A surface that mixes exposed nonpolar side chains with carboxylates poses a chemical dilemma, since a binder must cover the former without depriving the latter of water or polar partners. The target, an HPr domain-containing protein, presented such a surface across its strands and adjoining loops.

Target sequence: MTPFADTDDEDGELPPVPEGASARDLPIINRRGLHARASAKFVQTVEKFGSEVTVSRGGETVGGRSIMGLLTLGAAQGTSIRVTALGPDQDSCMEAITALLANRFGEDE

Starting nanobody (VHH), numbered sequentially along the chain: EVQLVESGGGLVQAGGSLRLSCAASGFTVSDYMMGWYRQAPGKQRVVVASINAGGKTSYANSVKGRFTISRDNAKNTVYLQMNSLKPEDTAVYYCARFDLILSGNPGSWGQGTQVTVSS

Modelled complex:
């Protein structure tokens, strides 16, 4: 399957990674994508850590502790989000987020 | 205008203590996640301590038990108490408001204060 690389041609670039932060581009693999329950689990995971988290897609950046912000991104299956984490525990926070997405937010599909 | 001014650095022997201060203006420190970074020569800045708006603190493993972040809301100031200092703690220490760093805004960092720990 060939991914589409072009939807935000004028300013579709993700922001640069802030100095000192961890960042990853993570695929959305669960069927329903970043819907209300998945967004809530994302926030619950982030809240276990002392890091500040942002999530970006398509030139939009939202707070990783905002369910409404995550819903606004509307990331569907097969798309990717950029997650940044900044804090003393940012690497552990990023590993937890990576595992959550790889586990389809705990969803069977 | 957001400004952060660090002070309290200096030269100290291993095992010693220093207290860093971060005087903030242009915002109320208790409304934001604040933290301390350090940058050793030739290295990237890394976060060593943070305090969120609710007062919950977090620390890098390398400083847990030795460093304490705190704030004085009446003085709009964040502190870093550094005890049991080691030569590897030698760095420039920066105070930061985390959301400004993640947003790339000007004034995200203070000027920094040098801490040098001699063996």
């Amino acid at each position: 399957m060939t991914p589409f690389a072009d939807t935000d041609d004028e300013d579709g670039e993700l922001p640069p990674v802030p100095e000192g932060a961890s960042a990853r581009d993570l695929p959305i693999i669960n069927r329903r994508g970043l819907h209300a329950r998945a967004s809530a689990k994302f926030v619950q995971t982030v809240e276990k850590f002392g890091s500040e988290v942002t999530v970006s897609r398509g030139g939009e950046t939202v707070g990783g502790r905002s369910i409404m912000g995550l819903l606004t991104l509307g990331a569907a299956q097969g798309t990717s989000i950029r997650v940044t984490a900044l804090g003393p525990d940012q690497d552990s926070c990023m590993e937890a987020i990576t595992a959550l997405l790889a586990n389809r937010f705990g969803e069977d599909e | 205008e957001v400004q952060l001014v660090e002070s309290g650095g200096g030269l100290v022997q291993a095992g010693g203590s220093l207290r860093l201060s971060c005087a903030a203006s242009g915002f109320t420190v208790s409304d934001y996640m604040m933290g301390w970074y350090r940058q050793a020569p030739g290295k990237q800045r890394v976060v060593v301590a943070s305090i969120n708006a609710g007062g919950k603190t977090s620390y890098a493993n390398s400083v847990k038990g030795r460093f304490t972040i705190s704030r004085d809301n009446a003085k709009n100031t964040v502190y870093l108490q550094m005890n049991s200092l080691k030569p590897e703690d030698t760095a420039v220490y920066y105070c930061a408001r985390f959301d400004l760093i993640l947003s790339g805004n000007p004034g995200s960092w203070g000027q920094g204060t040098q801490v040098t720990v001699s063996s």

Binding was never measured, and all structures and outcomes were computed predictions. Each design was made from, and compared with, the best binder so far, termed the template.

The first design carried L102->Y in CDR3, where the leucine lay against target P18, E52, T54 and L86. Predicted affinity fell sharply relative to the template. No reliable pose emerged, possibly because the aromatic ring fitted poorly where a branched aliphatic chain had rested.

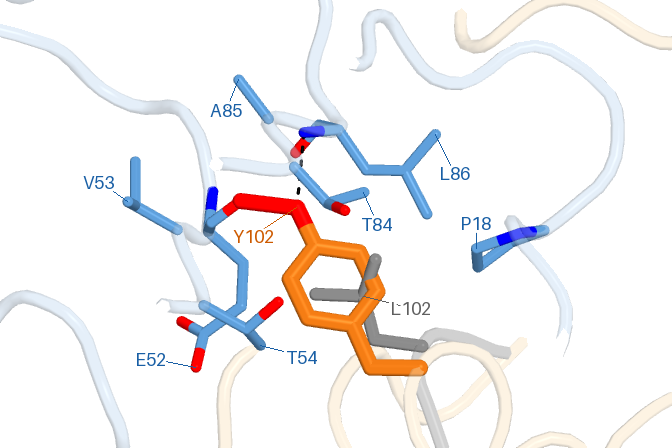
Binder L102->Y, with the old side chain in gray, the new in orange and target residues, including P18, E52, T54 and L86, in blue. The close-ups each come from a single predicted structure, whose polar contacts are dashed; the text goes by what most predictions agree on, which may be fewer bonds.

The second design combined L102->V with I101->L, which replaced a neighbouring isoleucine touching target L86. The pair reduced modelled binding. The binder could not be placed with confidence; valine may have lacked leucine's reach, although the two effects were not separable.

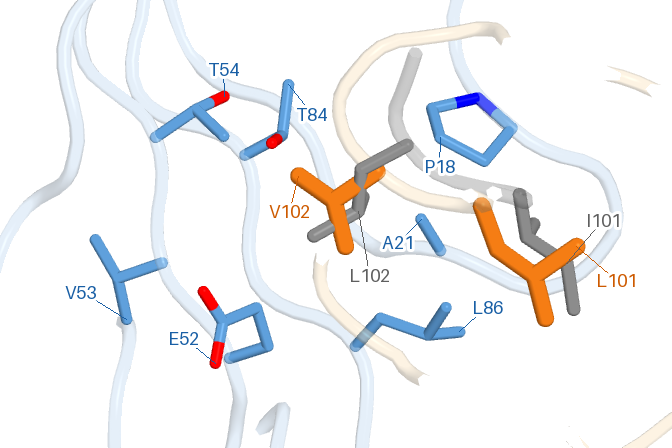
Binder I101->L and L102->V near target P18, E52, T54 and L86.

The same two CDR3 residues, both bearing on target L86, were next changed by I101->L and L102->T. This was likely a much poorer binder than the template. Its pose was uncertain, and a short, hydroxyl-bearing threonine plausibly covered the nonpolar patch badly.

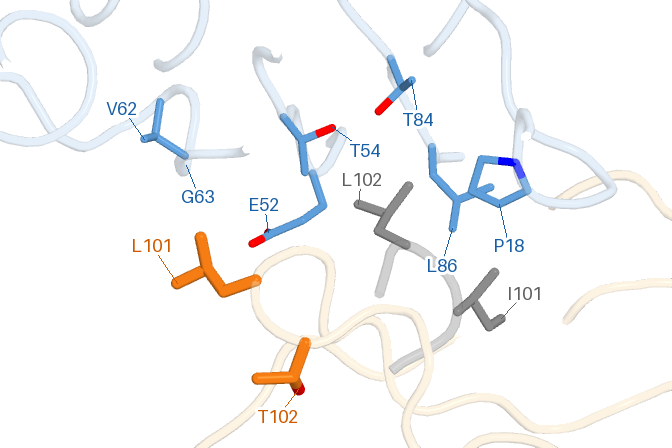
Binder I101->L and L102->T, laid onto the template's pose, near target P18, E52, T54 and L86.

In CDR2, S58->R replaced a serine resting on target P88. Interaction with the target was predicted to be strongly disfavoured. No dependable complex was obtained, suggesting that a long, charged side chain was hard to accommodate here despite the nearby target D89.

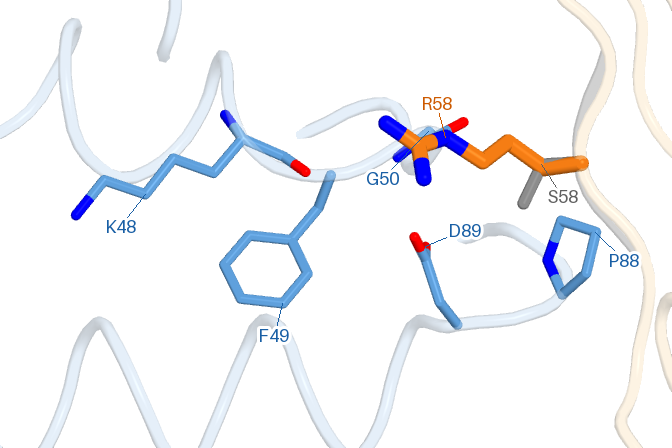
Binder S58->R, laid onto the template's pose, near target K48, G50, P88 and D89.

Another design paired Y59->F, at a CDR2 tyrosine that only grazed target P88, with L102->Y over the patch around target L86. These mutations left a weaker predicted binder, again without a trustworthy pose. The loss was milder than with L102->Y alone, but no contacts were available to explain why.

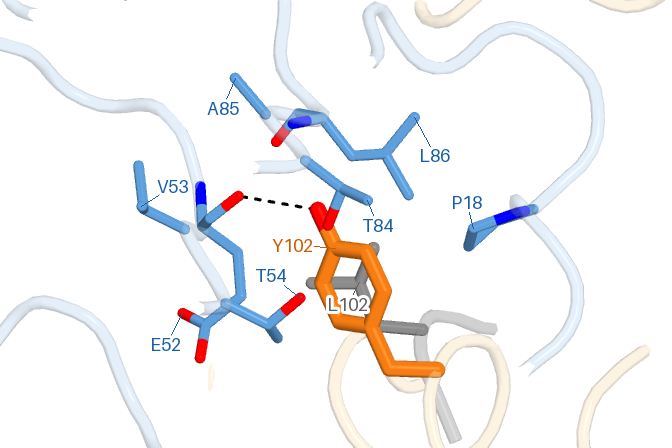
The binder's L102->Y mutation near target P18, E52, T54 and L86.

The mutation S50->T added a methyl group to a CDR2 serine that contacted target P88. Computed affinity decreased greatly. The binding geometry was unresolved, perhaps because the approaching target loop left no room for a branch.

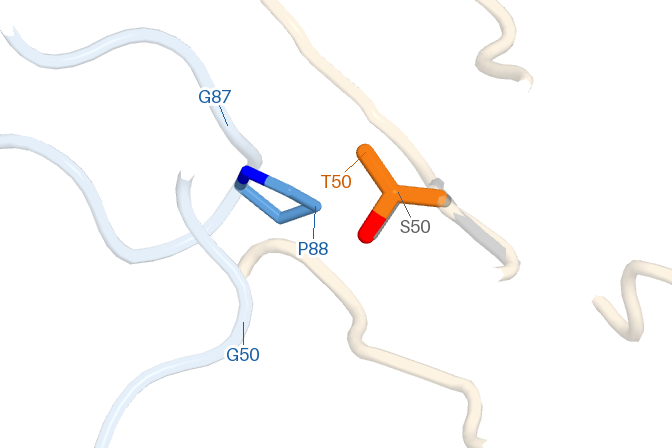
Binder S50->T, laid onto the template's pose, near target G50, G87 and P88.

In CDR1, M33->K replaced a methionine lying along target S51 and E52. The change reduced predicted binding severely, and no credible pose remained. Although lysine can pair with glutamate, the cost of partly burying its charge may have outweighed that attraction.

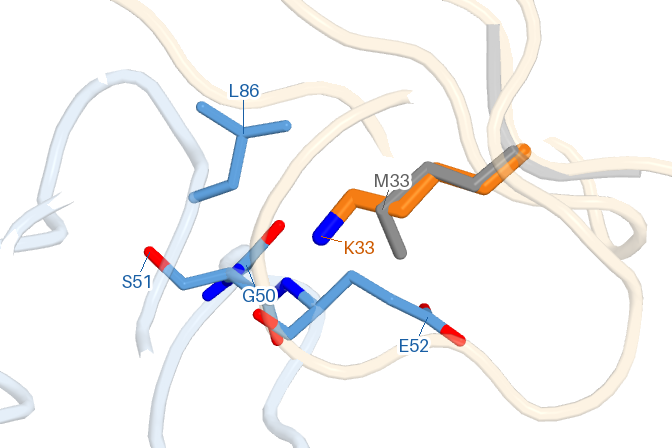
Binder M33->K, laid onto the template's pose, near target G50, S51, E52 and L86.

The mutation S58->T added a methyl group to the other CDR2 serine on target P88. This was likely a better binder than the template, and it was carried forward. Threonine retained target P88 and also reached G50 and D89. A small branch apparently filled space between the two loops without arginine's length or charge.

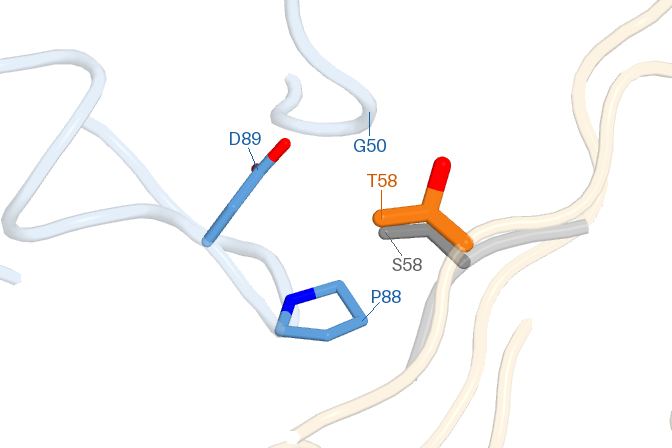
Binder S58->T near target G50, P88 and D89.

On this background, F98->L replaced a CDR3 phenylalanine in contact with target E52 and L86. The modelled interaction was strongly favoured, and the design became the template. Leucine kept both partners, while binder R45 gained a backbone hydrogen bond to target E19, binder D99 met target E52, and binder L102 reached target V53. Removing the ring may have let the surrounding surfaces settle closer together.

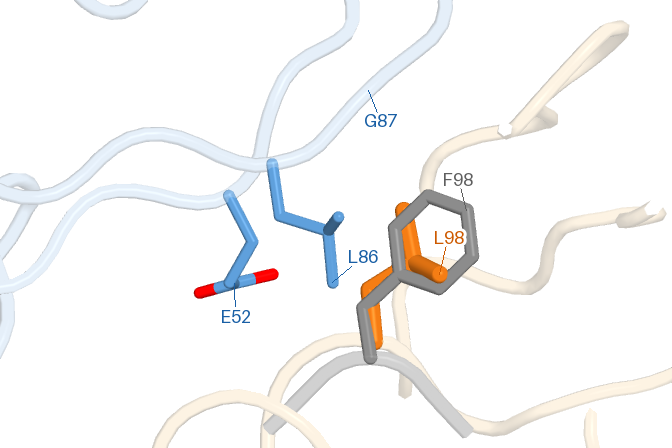
Binder F98->L near target E52, L86 and G87.

The next design joined I101->L, at the isoleucine on target L86, to P106->L, at a CDR3 proline with no persistent target contact. Together they left a stronger predicted binder, and both entered the template. Binder L101 still touched target L86, whereas L106 found no steady partner. Framework Q39 gained a hydrogen bond to target E19, while binder Y37 and L98 lost contact with target L86. The loop may have been seated differently, but neither mutation could be credited alone.

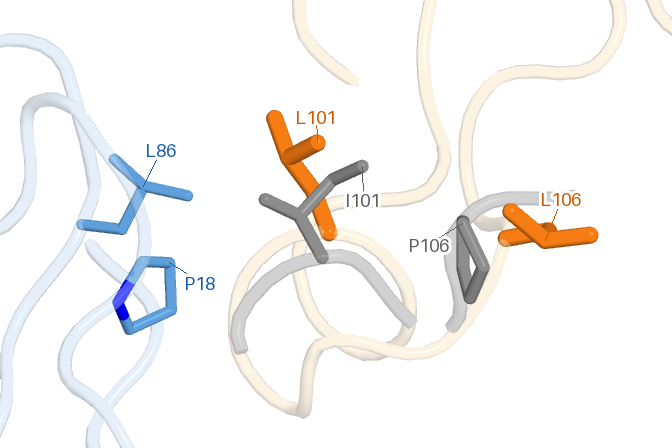
Binder I101->L and P106->L, shown with target P18 and L86.

The mutations M33->Q and K56->D altered a methionine now spanning target G50, S51 and E52 and a CDR2 lysine hydrogen-bonded to the backbone of target K48. Expected affinity dropped steeply, with no reliable pose. Aspartate cannot donate lysine's hydrogen bond, and glutamine is more polar than methionine, so either could have contributed.

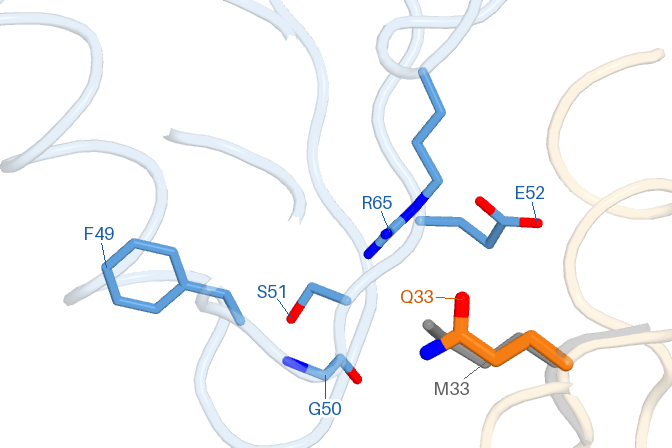
The binder's M33->Q mutation, laid onto the template's pose, near target G50, S51 and E52.

L102->Y was then made in the current template, whose leucine contacted target P18, E52, V53, T54, T84 and L86. It greatly reduced computed binding and left the pose undetermined. The intervening mutations had apparently not made this patch any more receptive to tyrosine.

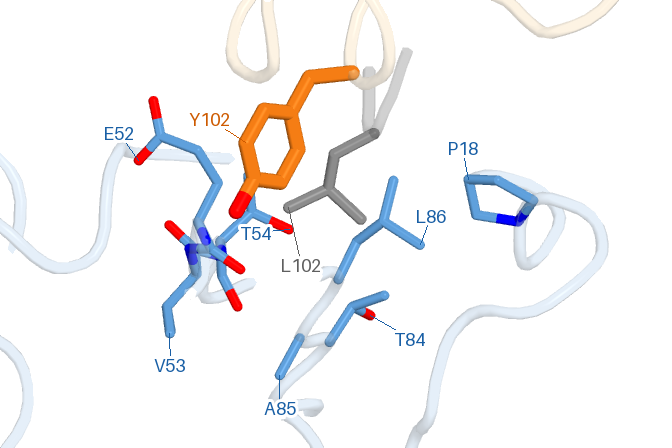
Binder L102->Y, laid onto the template's pose, near target P18, E52, V53, T54, T84 and L86.

The mutation L101->N put an amide in place of the leucine on target L86. The result was likely a far poorer binder than the template. The pose shifted, with asparagine only brushing target T54. Binder Y37 hydrogen-bonded to the backbone of target E19, and binder L98 and L100 met target L86 and P18, respectively. However, binder M33 left target G50 and S51, and binder Q39 lost its hydrogen bond. A nonpolar residue at position 101 thus seemed to help hold the loop in place.

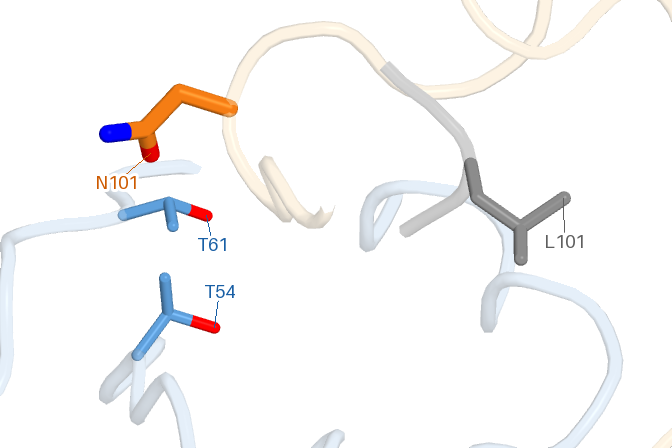
Binder L101->N, with the old binder laid onto the new pose, near target T54 and T61.

The pair Y59->T and L102->E changed the tyrosine at the edge of target P88 and the leucine lying across the target strands. Interaction was predicted to be heavily disfavoured, and no convincing complex formed. A carboxylate beside target E52 and L86 probably incurred repulsion and a desolvation cost, though the share of Y59->T was unknown.

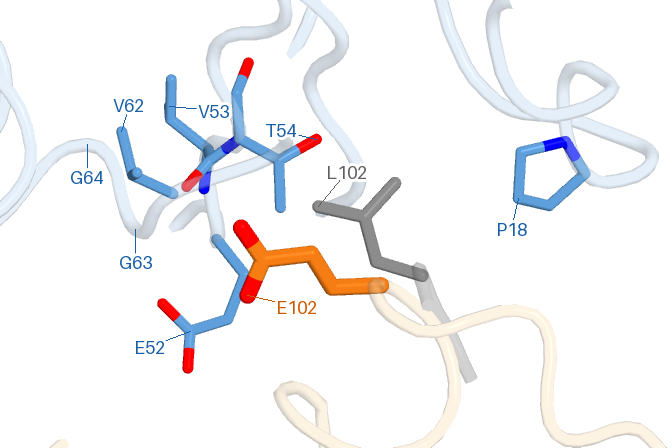
The binder's L102->E mutation, laid onto the template's pose, near target P18, E52, V53 and T54.

In CDR3, L98->T replaced the leucine resting against target E52. This left a much weaker binder in the prediction. Threonine touched both E52 and L86 of the target, but binder Q39 lost its hydrogen bond to target E19, binder R45 its packing on E19, and binder V47 its contact with target L86. The damage appeared to spread to the framework, suggesting that leucine seated the binder better than either a larger ring or a smaller polar group.

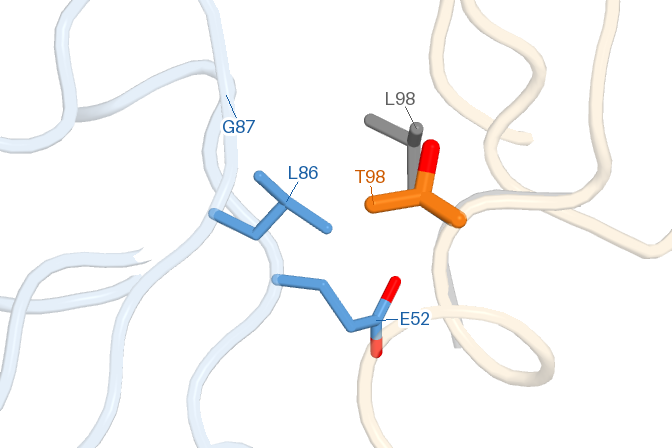
Binder L98->T near target E52, L86 and G87.

The mutation D99->I removed a CDR3 carboxylate that lay against target E52. Predicted affinity decreased markedly. In a shifted pose, isoleucine scarcely reached target L86; binder L98 gained that residue, and binder L100 met target P18 and E52. Binder M33 again lost target G50 and S51, and binder Q39 its bond to target E19. Aspartate may have supported the loop's conformation, although the contacts did not establish this.

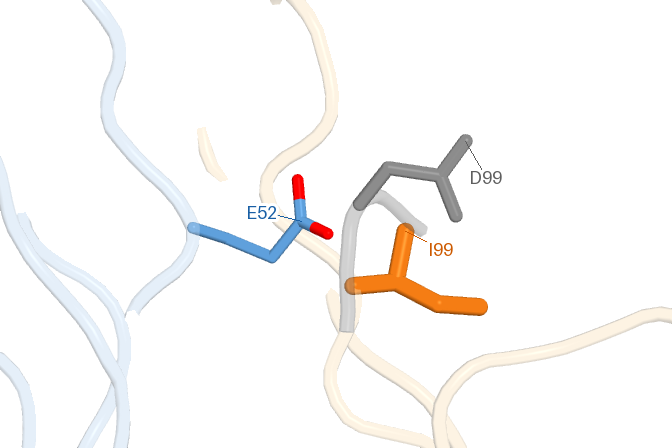
Binder D99->I near target E52.

The best design overall was the tenth, carrying S58->T, F98->L, I101->L and P106->L. It was predicted to bind far better than the starting nanobody, through a confidently modelled interface.

Final sequence: EVQLVESGGGLVQAGGSLRLSCAASGFTVSDYMMGWYRQAPGKQRVVVASINAGGKTTYANSVKGRFTISRDNAKNTVYLQMNSLKPEDTAVYYCARLDLLLSGNLGSWGQGTQVTVSS

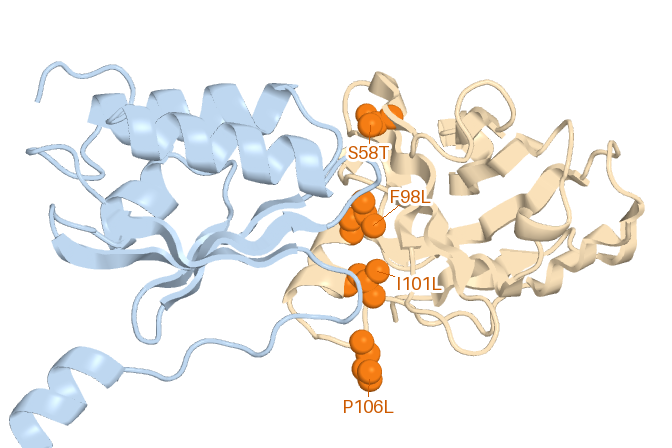
The final complex, with the target in pale blue, the binder in pale orange and the side chains differing from the start as orange spheres.

Taken together, the predictions favoured medium-sized aliphatic side chains in CDR3: L98 against target E52, L101 on target L86, and L102 across target P18 and the strands, with D99 retained beside them. They also favoured small hydroxyl-bearing residues in CDR2 around target P88, where binder S50 hydrogen-bonded to the backbone of target G50 and binder T58 bridged the two loops. Binder M33 covered target G50 to E52, and binder K56 bonded to the backbone of target K48. In the framework, V47 lay over target L86 to P88, while Q39, Q44 and the salt-bridging R45 surrounded target E19.

The predictions argued against aromatic, shorter or charged replacements for binder L102, polar residues at positions 98 and 101, isoleucine at 99, a branch at 50, and long cationic side chains at 33 or 58, even with target carboxylates close by.